Interviewer: A cysteine on a strand, with hydrophobic side chains and helices nearby, marks this site on UPF0235 protein KGY41_05715 from Desulfovermiculus. The binder is a nanobody, and both chains are numbered sequentially.

Target: MYKADQCIQPQSQGCQIRIWVQPGAKKTELAGLYQGCIKVRLKAPPVDNKANRELVAFLAHTLGLKPRHIRLTSGQNSRKKIFHIQMDAQPDVSSLRRALCP

Starting nanobody: QVQLQESGGGLVQAGGSLRLSCAASGRTDRIVLVGWFRQAPGKEREFVAAIHTIFGSTNYADSVKGRFTISRDNAKNTVYLQMNSLKPEDTAVYYCAARSYDSPRPEFDYWGQGTQVTVSS

Backbone model:
Amino acid sequence: MYKADQCIQPQSQGCQIRIWVQPGAKKTELAGLYQGCIKVRLKAPPVDNKANRELVAFLAHTLGLKPRHIRLTSGQNSRKKIFHIQMDAQPDVSSLRRALCP
Amino acid sequence: QVQLQESGGGLVQAGGSLRLSCAASGRTDRIVLVGWFRQAPGKEREFVAAIHTIFGSTNYADSVKGRFTISRDNAKNTVYLQMNSLKPEDTAVYYCAARSYDSPRPEFDYWGQGTQVTVSS
């Protein structure tokens, strides 16, 4: 069983987060943990740039960040996606976990 | 479910300094942004500064950059606004505001009652 902090890897300039996408949802929302990833239900299939932009917008809204701070680094056409959150400092990991795994 | 209480306002001469505090209580674990706004008589409320609770990043209105500093004490759930080189134009009621990460909108959800800052010549 994976913990939220295994989905979050602090870096000197922000962090990486691992997302598992459950497609075909009525609305985009956080859905807990799945296989070492933060699970997100997504309206669109996880396989095109529109879906990836929807996910970036959702994460930015959830975290109170600008979309430009969030970049997909892996999994453009995959359910398992890795994002980099670019910031001047590492996150408070406990607070980030609470925001992404409420 | 979040309560915000401002303090530290008062009367100060131009060129002086004040430090405002915003103490948060209740479900503070869900707050992602804390900010300061101000409203002078006859004017619209305007953004002053904000701090991100997860990353610590800050944003400032152009009119206060270099003079005001927002900071946070994680242990006390308190956000501060250090106001230096104060000008009469900074006279306003200052409001603390907070946004939770489960808010349906990008706006701030919770607001304090405000604290008066008056800067005399």

Designer: Every structure and outcome here is a prediction, with no binding measurements behind it.

Interviewer: Take Ile54Pro, in CDR2. The binder's isoleucine packs against target Pro91, Ser95 and Leu96, and its backbone hydrogen-bonds to that of target Asp92.

Designer: The modelled interface deteriorates sharply, and no reliable pose emerges. Proline lacks an amide hydrogen and restricts the backbone, which probably disrupts the pairing with Asp92.

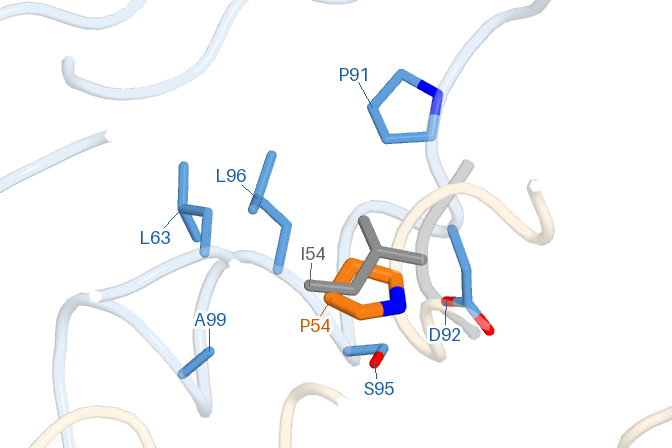
Ile54Pro near target Pro91, Asp92, Ser95 and Leu96, with the old side chain gray, the new one orange and target residues blue. Each close-up shows one of several predicted models, with close polar atoms joined by dashes; the text follows the consensus of the predictions, so the two can differ.

Interviewer: And Phe55Tyr? That ring sits among target Cys15, Leu65, Ile85, Met87 and Pro91.

Designer: Again the modelled interface deteriorates badly, leaving no trustworthy pose. The pocket is hydrophobic, so the added hydroxyl may find neither room nor a partner.

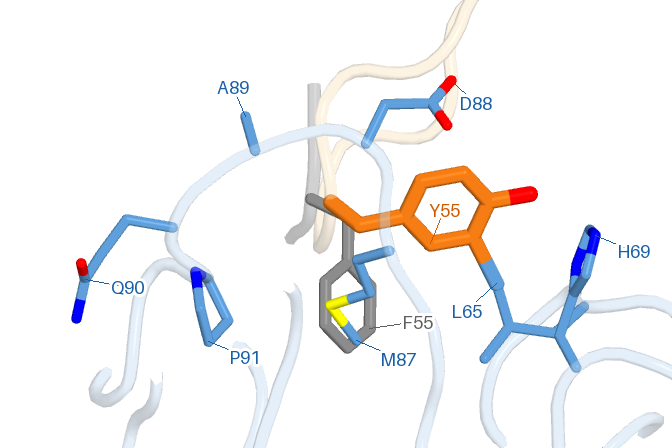
Phe55Tyr beside target Leu65, Met87 and Pro91.

Interviewer: Also in CDR2, His52 hydrogen-bonds to the backbone of target Leu63 and leans on Leu65. What does His52Asn do?

Designer: The modelled interface improves, making this the running best. Asparagine bonds to the backbones of both Leu63 and Gly64, although binder Ile54 loses target Pro91. A compact amide seems well matched to this stretch of main chain.

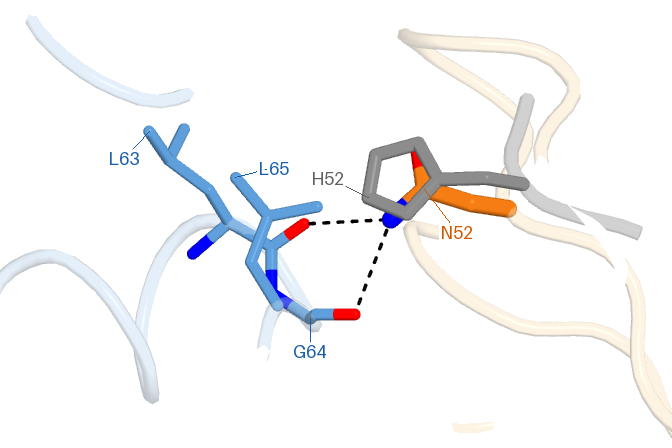
His52Asn with target Leu63, Gly64 and Leu65.

Interviewer: Consider Phe55Met + Tyr101Glu + Ser103Asp + Pro106Glu. Phe55 fills its pocket. In CDR3, Tyr101 rests on target Ala99 and Pro102, Ser103 makes a backbone hydrogen bond to target His61, and Pro106 grazes that histidine.

Designer: This variant yields no dependable pose, and the modelled interface deteriorates severely. Losing the pocket's ring could explain it, but so could three added negative charges.

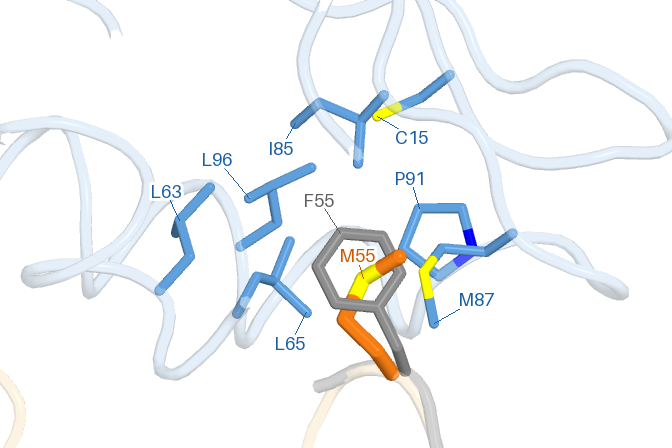
Phe55Met, laid onto the earlier design's pose, among target Cys15, Leu65, Ile85 and Met87.

Interviewer: What about Asp29Arg + Ser57Arg + Ser103Asn + Arg105Pro? Asp29 in CDR1 lies against target Arg98, Ser57 brushes target Leu65 and Met87, Ser103 bonds to target His61, and Arg105 hardly reaches it.

Designer: The modelled interface deteriorates. Arg29 still meets Arg98, while Arg57 packs on target His69 and approaches target Arg68. Asn103 loses the backbone bond, and Pro105 stays marginal. Charge repulsion and the missing bond are both plausible causes.

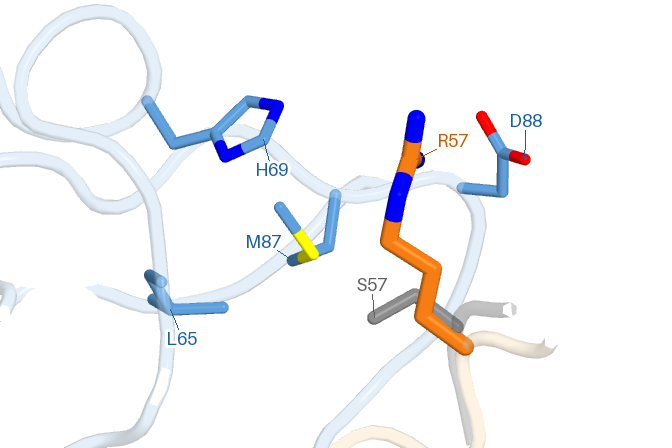
Ser57Arg near target Leu65, His69 and Met87.

Interviewer: How does Ile54His fare? The isoleucine now packs on target Ser95 and Leu96 and pairs with Asp92's backbone.

Designer: Here the modelled interface deteriorates, even though histidine keeps those contacts and adds a hydrogen bond to Ser95. Among other shifts, binder Tyr101 loses target Pro102. A polar ring may suit the surface of Leu96 less well than an aliphatic chain.

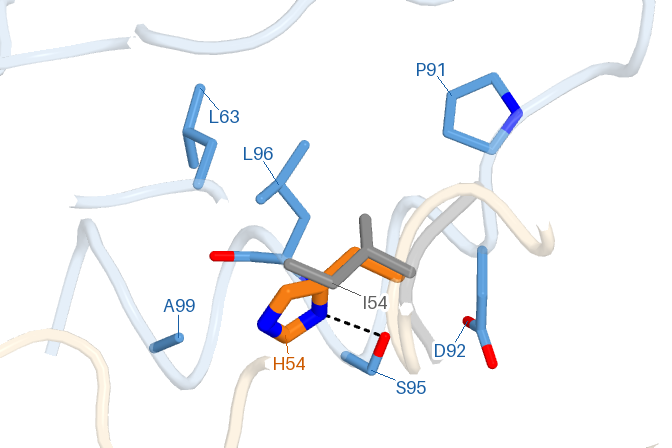
Ile54His beside target Asp92, Ser95 and Leu96.

Interviewer: And Asp29Phe, where the aspartate touches target Arg98?

Designer: The modelled interface is essentially unchanged, so the running best stands. Phenylalanine also packs against Arg98, and binder Asn74 gains a hydrogen bond to target Asp92. The negative charge appears dispensable.

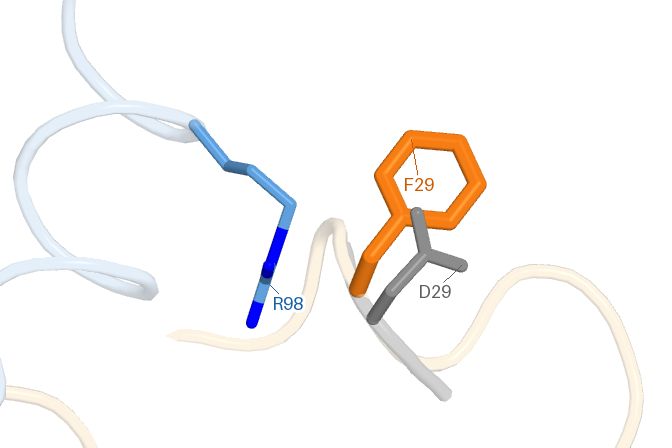
Asp29Phe next to target Arg98.

Interviewer: Take Leu33Glu + Ser57Leu + Tyr101Val + Arg105Met. Leu33 in CDR1 covers target Gly64, Tyr101 contacts target Ala99 and Pro102, and the other two only skim the target.

Designer: With these, the modelled interface deteriorates. Glu33 has no stable contact, Leu57 packs on target Met87, Val101 meets target Thr62 and Ala99, and Met105 remains peripheral. Binder Arg30 gains bonds to the target backbone, yet uncovering Gly64 may cost more. No edit is isolated.

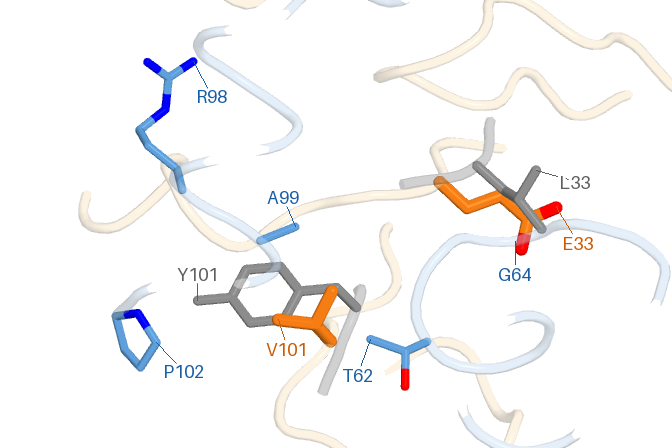
Tyr101Val and Leu33Glu with target Thr62, Gly64, Ala99 and Pro102.

Interviewer: What of Phe55Trp + Ser57Pro + Tyr101Leu + Pro104Thr? Phe55 occupies the pocket, Ser57 skirts its edge, Tyr101 lies on target Ala99 and Pro102, and Pro104 grazes target His61.

Designer: The modelled interface deteriorates steeply, with no credible pose. Tryptophan may overfill the pocket, though moving prolines in and out of loops could also distort them.

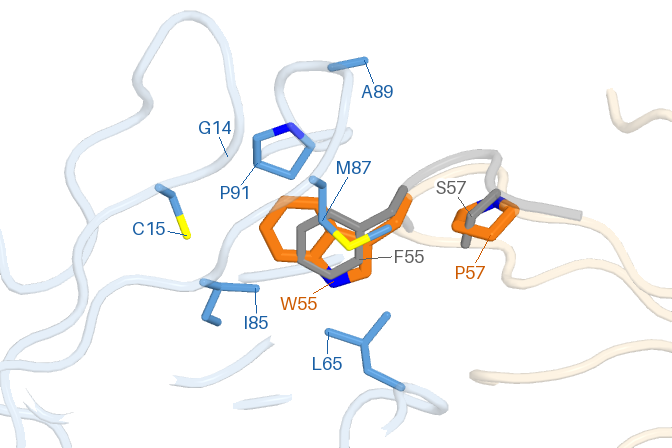
Phe55Trp and Ser57Pro near target Cys15, Leu65, Ile85 and Met87.

Interviewer: Suppose the only edit is Leu33Phe, at the contact with target Gly64.

Designer: The modelled interface deteriorates. Though larger, phenylalanine scarcely reaches Gly64, which suggests that leucine's branched shape fits better there.

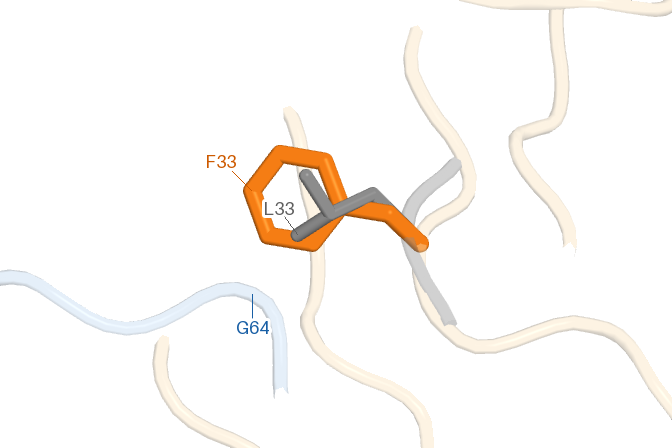
Leu33Phe beside target Gly64.

Interviewer: And Arg105Thr? The arginine only brushes target His61.

Designer: That leaves the modelled interface about level. Threonine is just as peripheral, so this side chain probably contributes little.

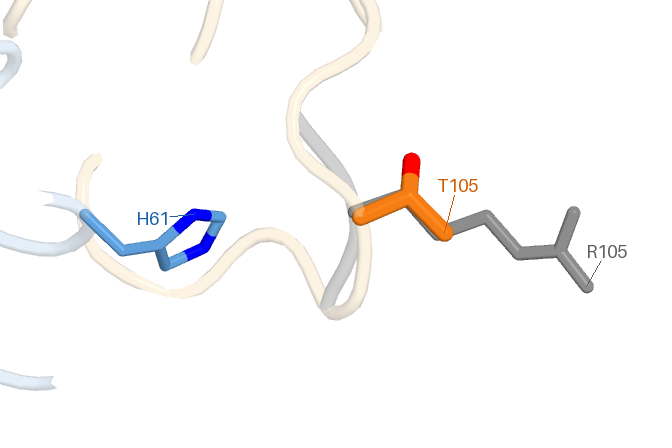
Arg105Thr near target His61.

Interviewer: Does Tyr101Thr matter, given the ring's packing on target Ala99 and Pro102?

Designer: The modelled interface holds roughly steady, and the running best keeps tyrosine. Threonine retains Ala99 and trades Pro102 for target Thr62, apparently an even exchange.

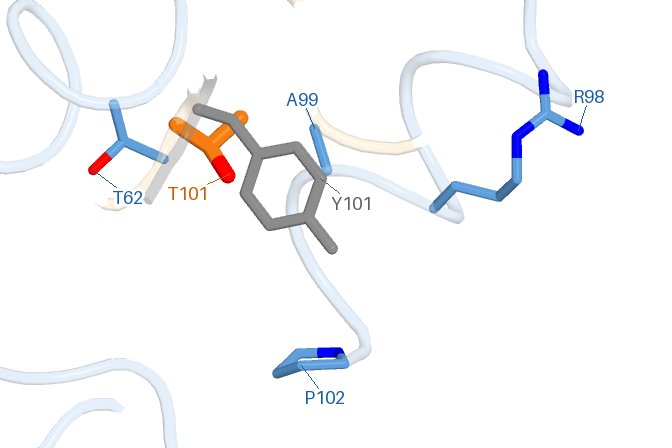
Tyr101Thr among target Thr62, Ala99 and Pro102.

Interviewer: Consider Leu33Gly + Phe55Val + Arg105Tyr + Pro106Tyr. Leu33 covers target Gly64, Phe55 sits in its pocket, and the other two graze target His61.

Designer: The modelled interface deteriorates heavily, and the pose moves. Gly33 and Tyr105 make no lasting contact, while Tyr106 hydrogen-bonds to His61. Val55 misses target Cys15, Ile85 and Pro91, and binder Ile54 loses target Asp92, Ser95 and Leu96. An underfilled pocket may unseat CDR2, but the edits' effects cannot be separated.

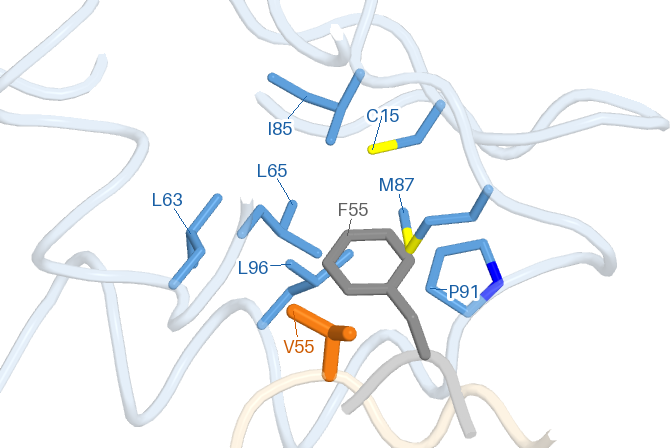
Phe55Val amid target Cys15, Leu63, Leu65, Ile85, Met87 and Leu96.

Interviewer: How about Asp29Phe + Val34Ile + Ser103Ala + Arg105Thr? Asp29 touches target Arg98, Val34 has no steady contact, Ser103 bonds through its backbone to target His61, and Arg105 skims that residue.

Designer: The modelled interface improves, and all four edits enter the running best. The edited positions keep much the same contacts, including Ala103's backbone bond, while binder Ile54 gains target Leu63. Asp29Phe and Arg105Thr are each neutral alone, so the gain may come from the other two or from the combination.

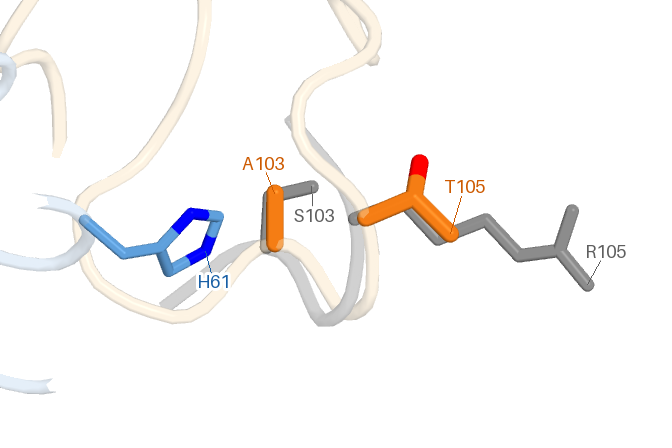
Ser103Ala and Arg105Thr beside target His61.

Interviewer: And Leu33Asp + Asn52Thr + Ser57Tyr + Tyr101Ile? On the target, Leu33 covers Gly64, Asn52 bonds to the Leu63 and Gly64 backbones, Ser57 brushes Met87, and Tyr101 spans Thr62, Ala99 and Pro102.

Designer: No convincing pose remains, as the modelled interface deteriorates drastically. Altering both partners of Gly64 together is a likely cause, though the other edits may contribute.

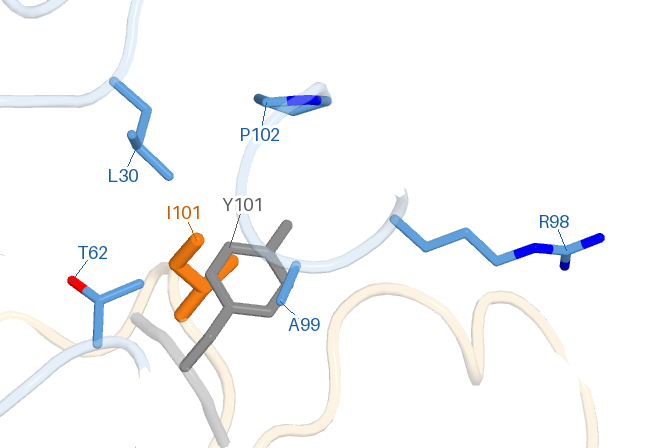
Tyr101Ile near target Thr62, Ala99 and Pro102.

Interviewer: What happens with Asp109Glu, in CDR3? The aspartate has no stable contact with the target.

Designer: The modelled interface improves, so this becomes the running best. Glutamate makes no steady contact either, but binder Tyr101 now also packs on target Arg98. The loop may settle differently, though the contacts do not really explain the gain.

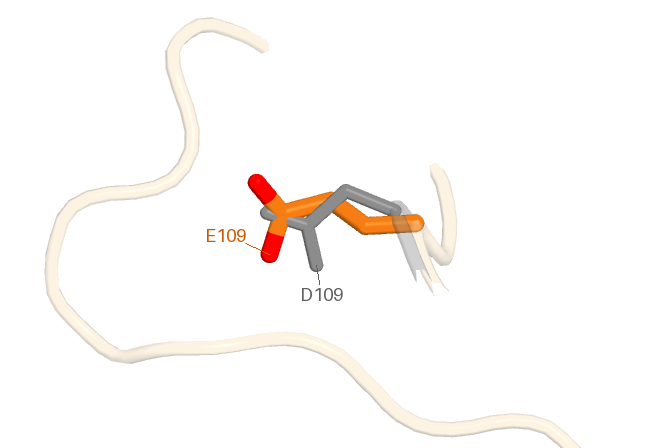
Asp109Glu, with no target residue close enough to be drawn.

Interviewer: Which design is best overall?

Designer: The one carrying Asp29Phe + Val34Ile + His52Asn + Ser103Ala + Arg105Thr + Asp109Glu. Its modelled interface improves greatly on the start and is predicted with confidence.

Final nanobody: QVQLQESGGGLVQAGGSLRLSCAASGRTFRIVLIGWFRQAPGKEREFVAAINTIFGSTNYADSVKGRFTISRDNAKNTVYLQMNSLKPEDTAVYYCAARSYDAPTPEFEYWGQGTQVTVSS

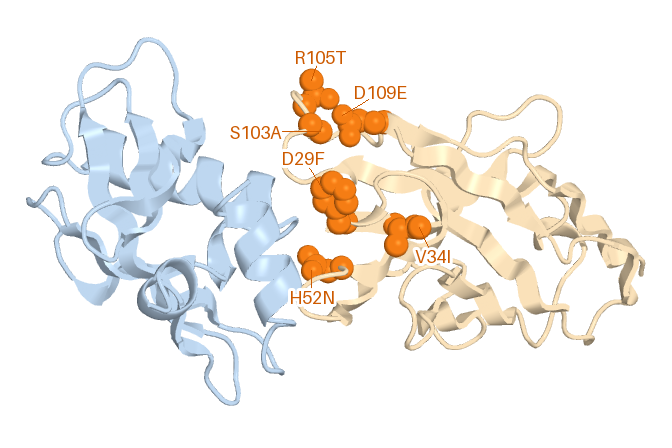
The final complex, with the target pale blue, the binder pale orange and side chains that differ from the start as orange spheres.

Interviewer: So what does this target want from a binder?

Designer: The predictions favor phenylalanine at binder position 55, in the hydrophobic pocket around target Cys15, and isoleucine at 54, paired with target Asp92's backbone. They favor asparagine at 52 and leucine at 33 along target Leu63 and Gly64. Binder Arg99 and the backbone of a small residue at 103 hold target His61, and framework Lys76 forms a salt bridge with Asp92. Positions 29, 101 and 105 look more tolerant, and glutamate is preferred to aspartate at 109.

They disfavor proline or histidine at 54, tyrosine at 55 and phenylalanine at 33. On weaker evidence from combined edits, they also disfavor resizing the side chain at 55 or placing positive charge near target Arg68.